# Substitutions in a minibinder against a Henriciella YbjN domain protein

The target is a YbjN domain-containing protein from Henriciella, and the sequence shown may be a single domain of it. The site consists mainly of strands bearing both hydrophobic and charged side chains, bordered by a helix and by loops with acidic residues.

Target sequence: MKALYAMAAAACLPLAAQAGPVTPSDVEAVLEAYGAEIASSTGVGQDAHVINARLNDRSMYVRLDECDQFDECGIVVMFTAFEIDGDIDEETLLKTNRYNDSFPIGRAFVFPAEDGDGNLVGIDYVIDVSGESVIDGGDVQRFEQAVNTYVKHWVND

Starting minibinder (86 residues): MSEEERRFKDQIRGVLRESLTDEETEEILDELWEVYRKYGNINAVMIKLHDLLKENMAPELAARITAIKFNVNYLLMIFLARERNR

Co-folded model of the target and the binder:
């Protein structure tokens, strides 16, 4: 009888148990399946992990954060950065802000470096995986598209 | 103190306290919050943080200053993402 069937199924949701949090291995698998090459994968302190990968001849980084003793993490941040010549001045900040005002995916950022090092600009993409969210190839695709849009913005703005 | 100010400061206090005294940490948090409150912009906060760390830490600690900035950038990005969802 279908009614008894439906009542019994409501108590067990194994697929929902597979939703976040995610592990470094989960992220590595998603990246590799998408076509990225893992260059390194390293724990940072007791609650974070950083993956360095290459995608389309460009380096990218993924930081997992809020990780527990089983390497199950609540936050995933994908990012890439580019060295610029010169200072982070008003023009640089305005260009960065115009990306953030104009495009819905990713956050353009600046990073002032120490004397003798190049200043950085870049883009990051935050995924909160502490709930029922998962990470998959669509997240990598959205980040890749955001990076491409950001690079075009930087050249043309 | 507003709840947003408390959450902002709590998000990053620990990273600063690893390298700075309690007094230095709270002074820096106040200055960073004022930049965020005025401009609503994490990138402006990072510029101010860079200047404040150079003022409060010896030049030979450049690698530690860089590490603090990396960690604060990540933590404030998380803060911003969570505030957007309130």
């Amino acid at each position: 009888m279908k009614a008894l069937y439906a009542m019994a199924a409501a108590a067990c949701l194994p697929l929902a148990a597979q939703a976040g949090p995610v592990t470094p291995s989960d992220v590595e698998a998603v990246l590799e399946a998408y076509g990225a090459e893992i260059a390194s994968s390293t724990g940072v302190g007791q609650d974070a992990h950083v993956i360095n990968a290459r995608l389309n001849d460009r380096s990218m980084y993924v930081r997992l954060d809020e990780c527990d003793q089983f390497d199950e993490c609540g936050i995933v941040v994908m990012f890439t950065a580019f060295e610029i010549d010169g200072d982070i001045d008003e023009e640089t900040l305005l260009k960065t802000n115009r990306y953030n005002d104009s495009f819905p995916i990713g956050r353009a950022f600046v990073f002032p470096a120490e004397d003798g090092d190049g200043n950085l600009v870049g883009i990051d993409y935050v995924i909160d995986v502490s709930g029922e969210s998962v990470i998959d190839g669509g997240d990598v695709q959205r980040f890749e598209q955001a990076v491409n849009t950001y690079v075009k913005h930087w050249v043309n703005d | 103190m507003s709840e947003e100010e408390r959450r902002f400061k709590d998000q990053i206090r620990g990273v600063l306290r690893e390298s700075l005294t309690d007094e230095e940490t709270e002074e820096i948090l106040d200055e960073l919050w004022e930049v965020y409150r005025k401009y609503g912009n994490i990138n402006a906060v990072m510029i101010k943080l860079h200047d404040l760390l150079k003022e409060n830490m010896a030049p030979e600690l450049a690698a530690r200053i860089t590490a603090i900035k990396f960690n604060v950038n990540y933590l404030l990005m998380i803060f911003l993402a969570r505030e957007r969802n309130r």

All structures and binding effects described here come from computation rather than measurement.

The binder meets the target through helix 3 (N43, I47, H50, K54) and helix 4 (A62 to R82). Each variant is made from and compared with the template, the best design so far, which is initially the starting minibinder.

## Variant 1: T66I/R82K

T66I/R82K underperforms the template in silico by a wide margin. In the template, binder T66 rests against target F111, and binder R82 forms a salt bridge with target E66. Isoleucine removes a hydroxyl and adds bulk, while lysine keeps the charge but shortens its reach. The variant cannot be placed reliably on the target, and either substitution could be responsible.

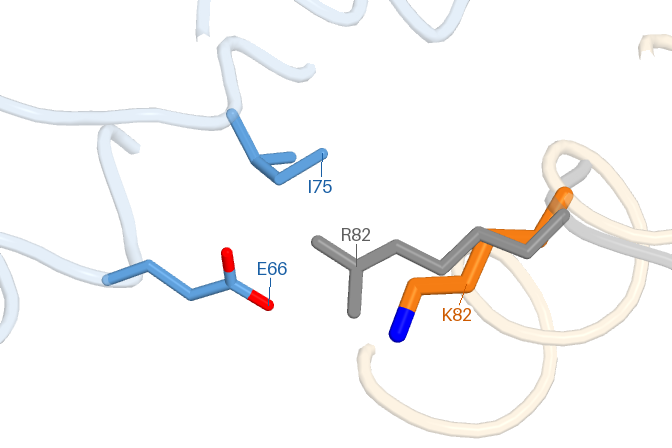
R82K near target E66 and I75, overlaid on the template's pose, with the old side chain gray, the new one orange and target residues blue. Throughout, dashed lines are the polar contacts of just the one model drawn; the text counts only contacts that most of the models share.

## Variant 2: N43S/H50Y

N43S/H50Y comes out far behind in the prediction, with no dependable binding mode. Binder N43 hydrogen-bonds to the backbone of target A108 and V110 and contacts F109 and V110, while binder H50 lies against target P112 and E114. Serine may be too short for those hydrogen bonds, or tyrosine too large beside the loop.

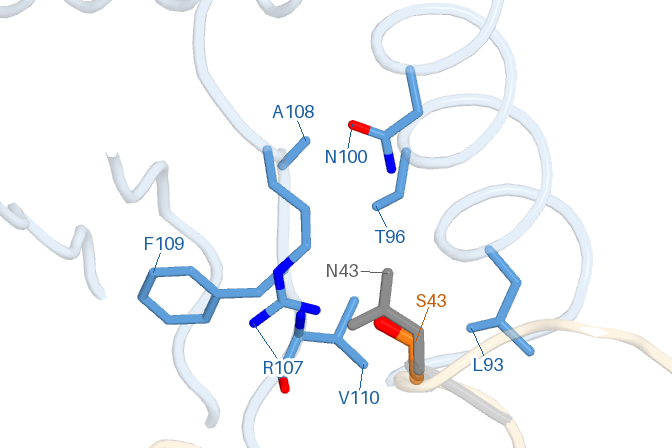
N43S overlaid on the template's pose, near target A108, F109 and V110.

## Variant 3: N43S/A62S

Pairing N43S with A62S gives a variant that underperforms in silico. Besides shortening the side chain that bonds to the target backbone, it adds a hydroxyl where binder A62 touches target E114. Its placement is uncertain. The deficit is smaller than with N43S/H50Y, which suggests that A62S is the less disruptive partner.

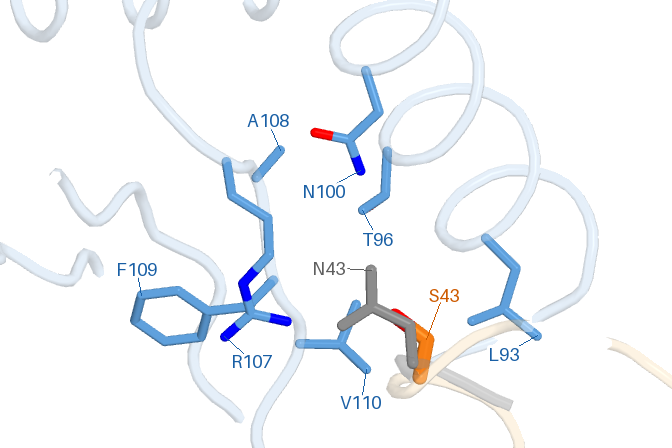
N43S with target R107, A108, F109 and V110.

## Variant 4: I65R

On the starting template, I65R falls far behind in the prediction. Binder I65, in helix 4, lies against target E114, so arginine might be expected to supply a complementary charge. No trustworthy complex emerges, however, and the contacts do not explain the loss.

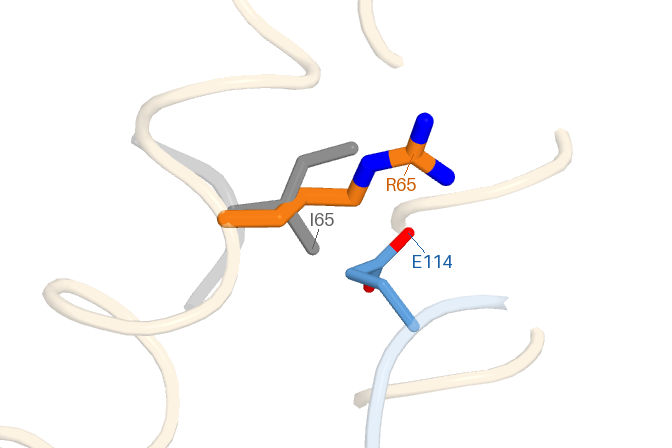
I65R beside target E114, superimposed on the template's pose.

## Variant 5: K69V/F70L

K69V/F70L strongly underperforms in silico. Both original helix 4 residues contact target F111, and binder K69 also hydrogen-bonds to the target P112 backbone and forms a salt bridge with target E114. The variant's binding mode is unresolved. Valine can make neither polar interaction, a plausible cause, although losing the aromatic ring of binder F70 may also matter.

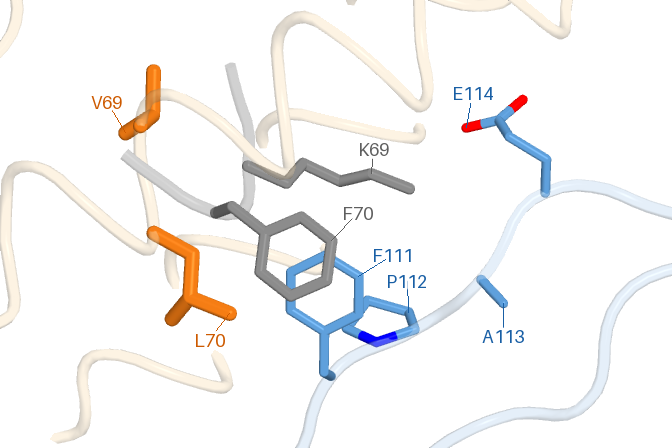
K69V/F70L overlaid on the template's pose, with target F111, P112, A113 and E114.

## Variant 6: H50G

H50G leaves the binder far behind the template in the prediction, without a reliable orientation on the target. Glycine removes the side chain that meets target P112 and E114. It is also a poor helix former, so the loss may reflect both missing contacts and a less stable helix 3.

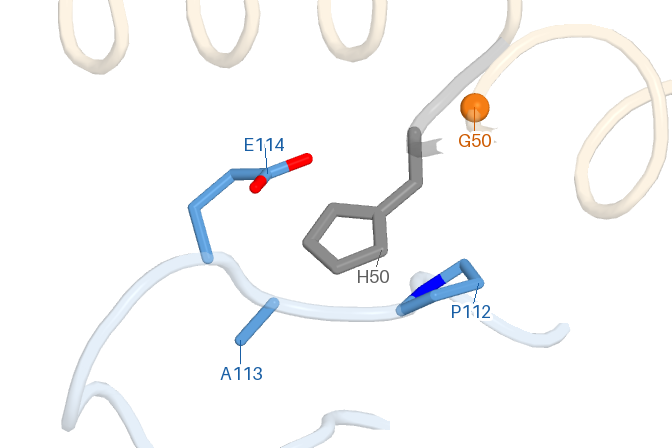
H50G next to target P112, A113 and E114.

## Variant 7: N43L

N43L underperforms heavily in silico. Leucine is close to asparagine in size, but its side chain cannot hydrogen-bond to the backbone of target A108 and V110. The variant has no well-defined docking, which suggests that binder position 43 depends on its amide and that filling the space is not enough.

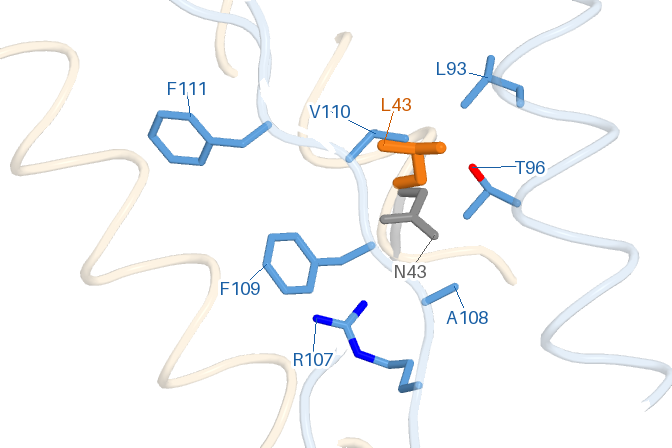
N43L superimposed on the template's pose, near target A108, F109 and V110.

## Variant 8: I42M/R82N

The prediction puts I42M/R82N far behind and gives it no credible bound arrangement. Binder I42, in helix 3, only grazes target R107, whereas binder R82 pairs with target E66. A short, neutral asparagine cannot keep that salt bridge. This may account for the loss, but an effect of the methionine cannot be excluded.

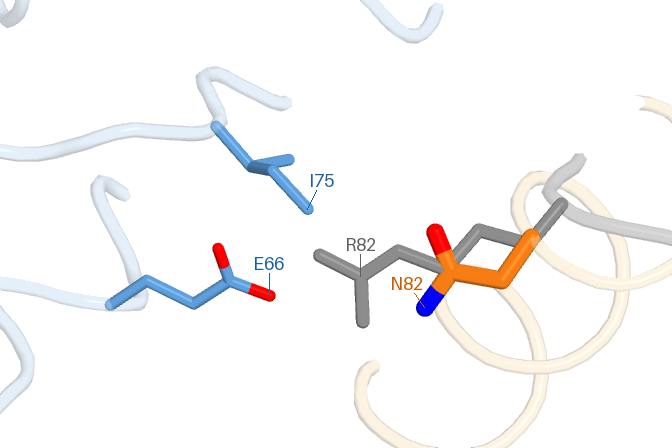
R82N with target E66 and I75.

## Variant 9: H50F

With H50F, the binder underperforms greatly in silico and its position on the target becomes uncertain. Phenylalanine retains a flat ring but is larger than histidine and lacks its polar nitrogens. Aromatic character alone therefore seems insufficient beside target P112 and E114.

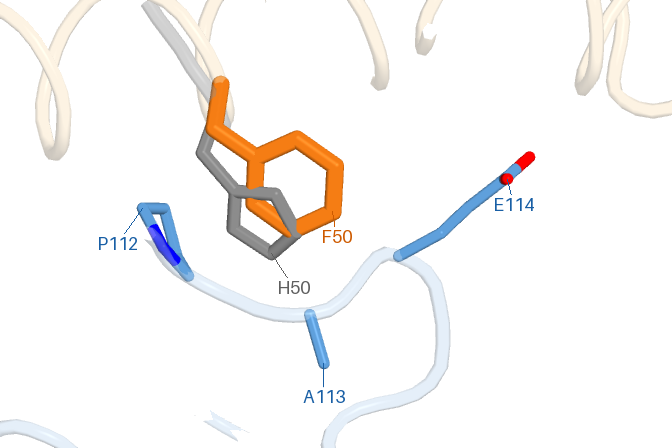
H50F beside target P112, A113 and E114.

## Variant 10: N43V/M77E

N43V/M77E comes out a long way behind in the prediction, with no settled binding mode. Valine removes the amide that bonds to the target backbone. Binder M77, in helix 4, lies against target V77, R107, D124 and V126, so glutamate would bring a negative charge near two valines and an aspartate, which the arginine may not offset. Either substitution could be costly.

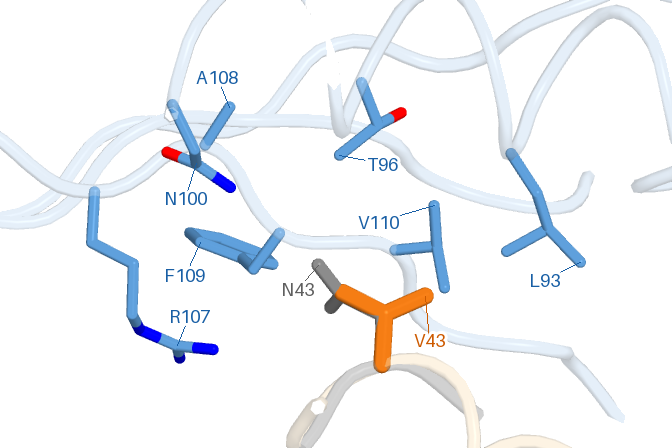
N43V overlaid on the template's pose, with target A108, F109 and V110.

## Variant 11: M77A

M77A outperforms the template in silico by a wide margin and becomes the new template. Where methionine presses against target V77, R107, D124 and V126, alanine only brushes R107, D124 and V126. Contacts appear elsewhere: binder I47 with target V110, binder N73 with target F109, and binder I78 with target V77. The smaller side chain probably lets both helices seat better against the strands.

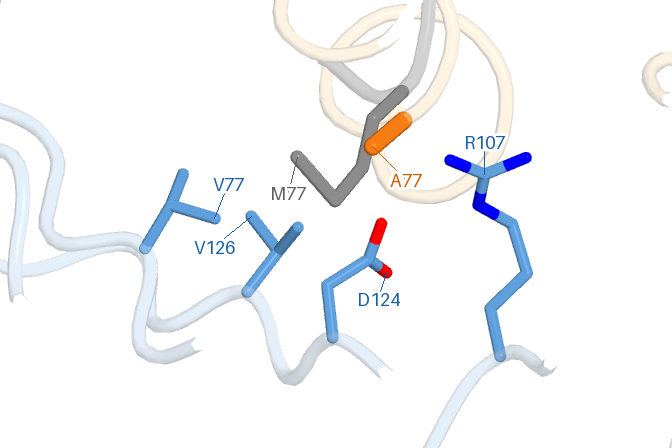
M77A with target V77, R107, D124 and V126.

## Variant 12: Y74N

Added to the M77A template, Y74N comes out far behind in the prediction. In this template, binder Y74 on helix 4 contacts target R63, D65 and V77 and hydrogen-bonds to D65. Asparagine lacks the ring and its reach, and the variant cannot be docked with confidence. In this background, apparently, nothing makes up for the tyrosine's contacts.

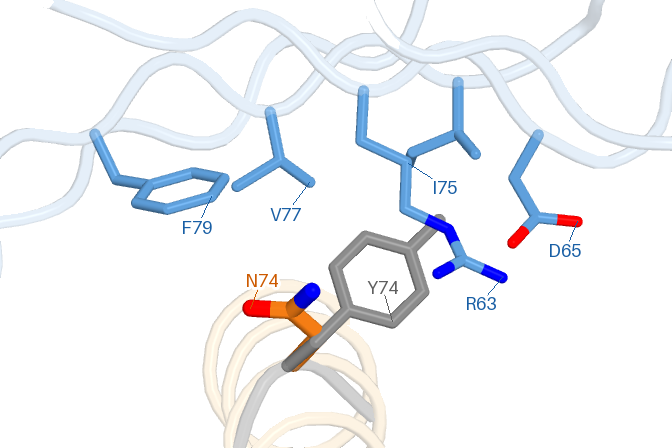
Y74N superimposed on the template's pose, near target R63, D65, V77 and F79.

## Variant 13: H50N/N71F

H50N/N71F underperforms the template in silico. Binder N50 keeps the histidine's contact with target P112, but binder F71, in helix 4, loses the asparagine's hydrogen bond to target R63 and scarcely reaches it. Binder K54 gains contact with target E114, while binder I47 loses target V110. The missing hydrogen bond is a plausible cause, though neither substitution is tested alone.

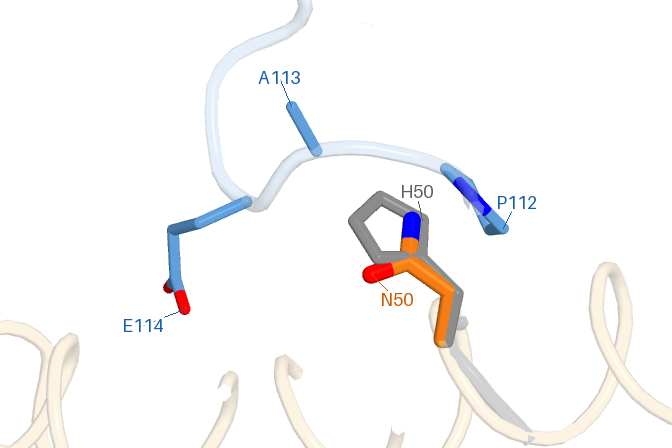
H50N next to target P112, A113 and E114.

## Variant 14: I65R

Made on the M77A template, I65R underperforms severely in silico. Binder I65 still touches target E114 in this template, and the arginine variant again yields no reliable complex. M77A is thus not enough to accommodate the substitution, for reasons the contacts do not reveal.

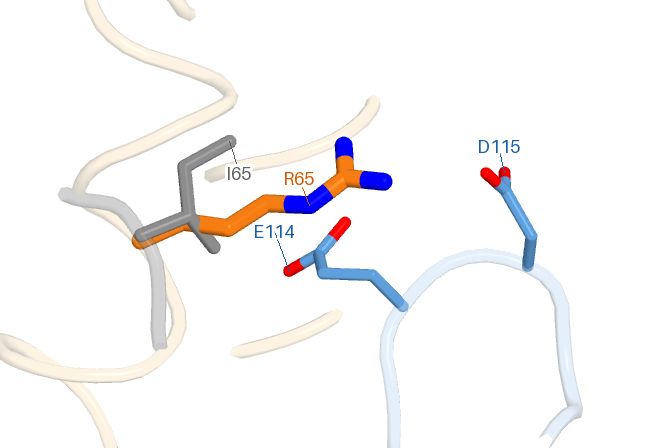
I65R overlaid on the template's pose, with target E114 and D115.

## Variant 15: I47V/A81H

I47V/A81H comes out ahead in the prediction, and both substitutions join M77A in the template. Binder I47 contacts target I88, L93, V110 and P112, of which the smaller valine retains only L93. Binder H81, in helix 4, touches target V126 as the alanine does, and binder L80 loses contact with target R107. These mostly reduced contacts do not explain the gain, and neither substitution can be credited alone.

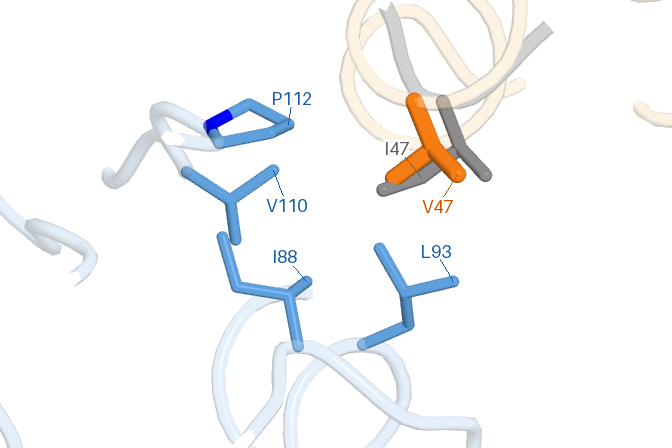
I47V with target I88, L93, V110 and P112.

## Variant 16: K69Y/N73W

K69Y/N73W falls behind the template in the prediction. Binder Y69 contacts target F111 and P112 and hydrogen-bonds to the V110 backbone, but gives up the lysine's bond to P112 and salt bridge with E114. Binder W73 keeps target F109, adds F79 and hydrogen-bonds to D124, at the cost of the asparagine's hydrogen bonds to R107.

Binder K54 also loses its salt bridge with target D115, and binder I65 its contact with target E114. The added aromatic surface appears not to repay the lost polar interactions.

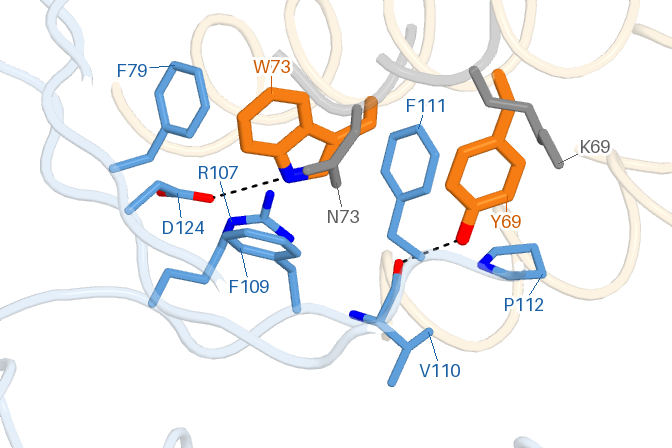
K69Y/N73W with target F79, R107, F109, V110, F111, P112 and D124.

## Variant 17: I65R/Y74N

I65R/Y74N outperforms the template in silico and is carried forward. Binder R65 keeps the contact with target E114 and adds a salt bridge to it. Binder N74 trades the tyrosine's contacts with target D65 and V77 for a hydrogen bond to R63 and contact with F79. Binder I78 now reaches target D65, while binder N73 loses its backbone hydrogen bond to target R107.

Each substitution alone falls far behind on an earlier template. The benefit may therefore depend on their pairing, on the I47V/A81H background, or on both.

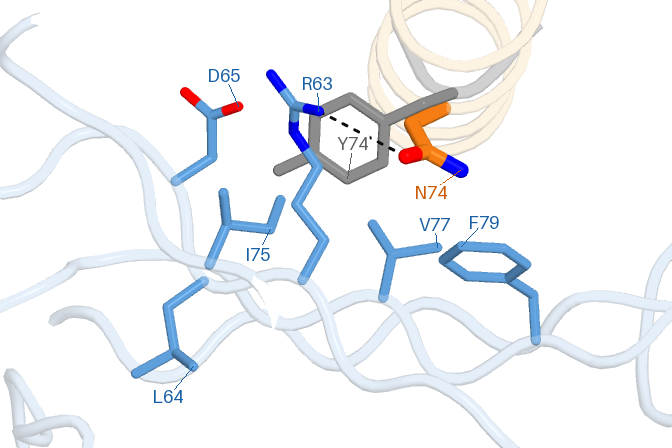
Y74N with target R63, D65, V77 and F79.

## Final design: I47V/I65R/Y74N/M77A/A81H

Variant 17 is the best design overall and comes out far ahead of the starting minibinder in the prediction, with a confidently modelled interface.

Final sequence: MSEEERRFKDQIRGVLRESLTDEETEEILDELWEVYRKYGNINAVMVKLHDLLKENMAPELAARRTAIKFNVNNLLAIFLHRERNR

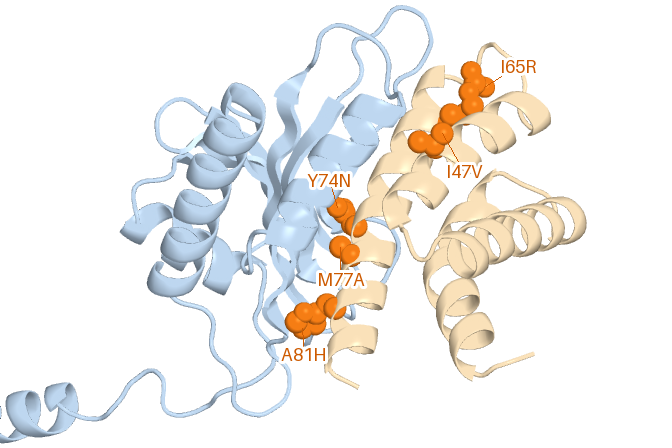
The final complex, with the target pale blue, the binder pale orange and the I47V/I65R/Y74N/M77A/A81H side chains as orange spheres.

## What the target wants from a binder

On helix 3, the predictions favor an asparagine at binder position 43 to hydrogen-bond with the backbone of target A108 and V110, and a histidine at 50 against target P112. In the best model, binder K54, R65 and K69 pair with the acidic target loop at E114 and D115, and binder R82 with target E66.

Along helix 4, binder T66 and F70 cover target F111, and binder I78 supplies hydrophobic contact with target I75 and V77. The amides of binder N71, N73 and N74 hydrogen-bond to target R63 or R107. The clearest single gain in predicted binding comes from a small side chain, alanine, at binder position 77. Binder V47 and H81 are supported only as a pair, and R65 and N74 only together in that background.

The predictions disfavor replacing the amide at binder position 43, placing glycine or a larger aromatic ring at 50, and introducing R65 or N74 alone on the templates tested. Variants that replace binder K69, N71, N73 or R82 also fall behind, though always with a second substitution. Overall, the models favor keeping these polar partners and avoiding bulk where helix 4 faces target R107, D124 and V126.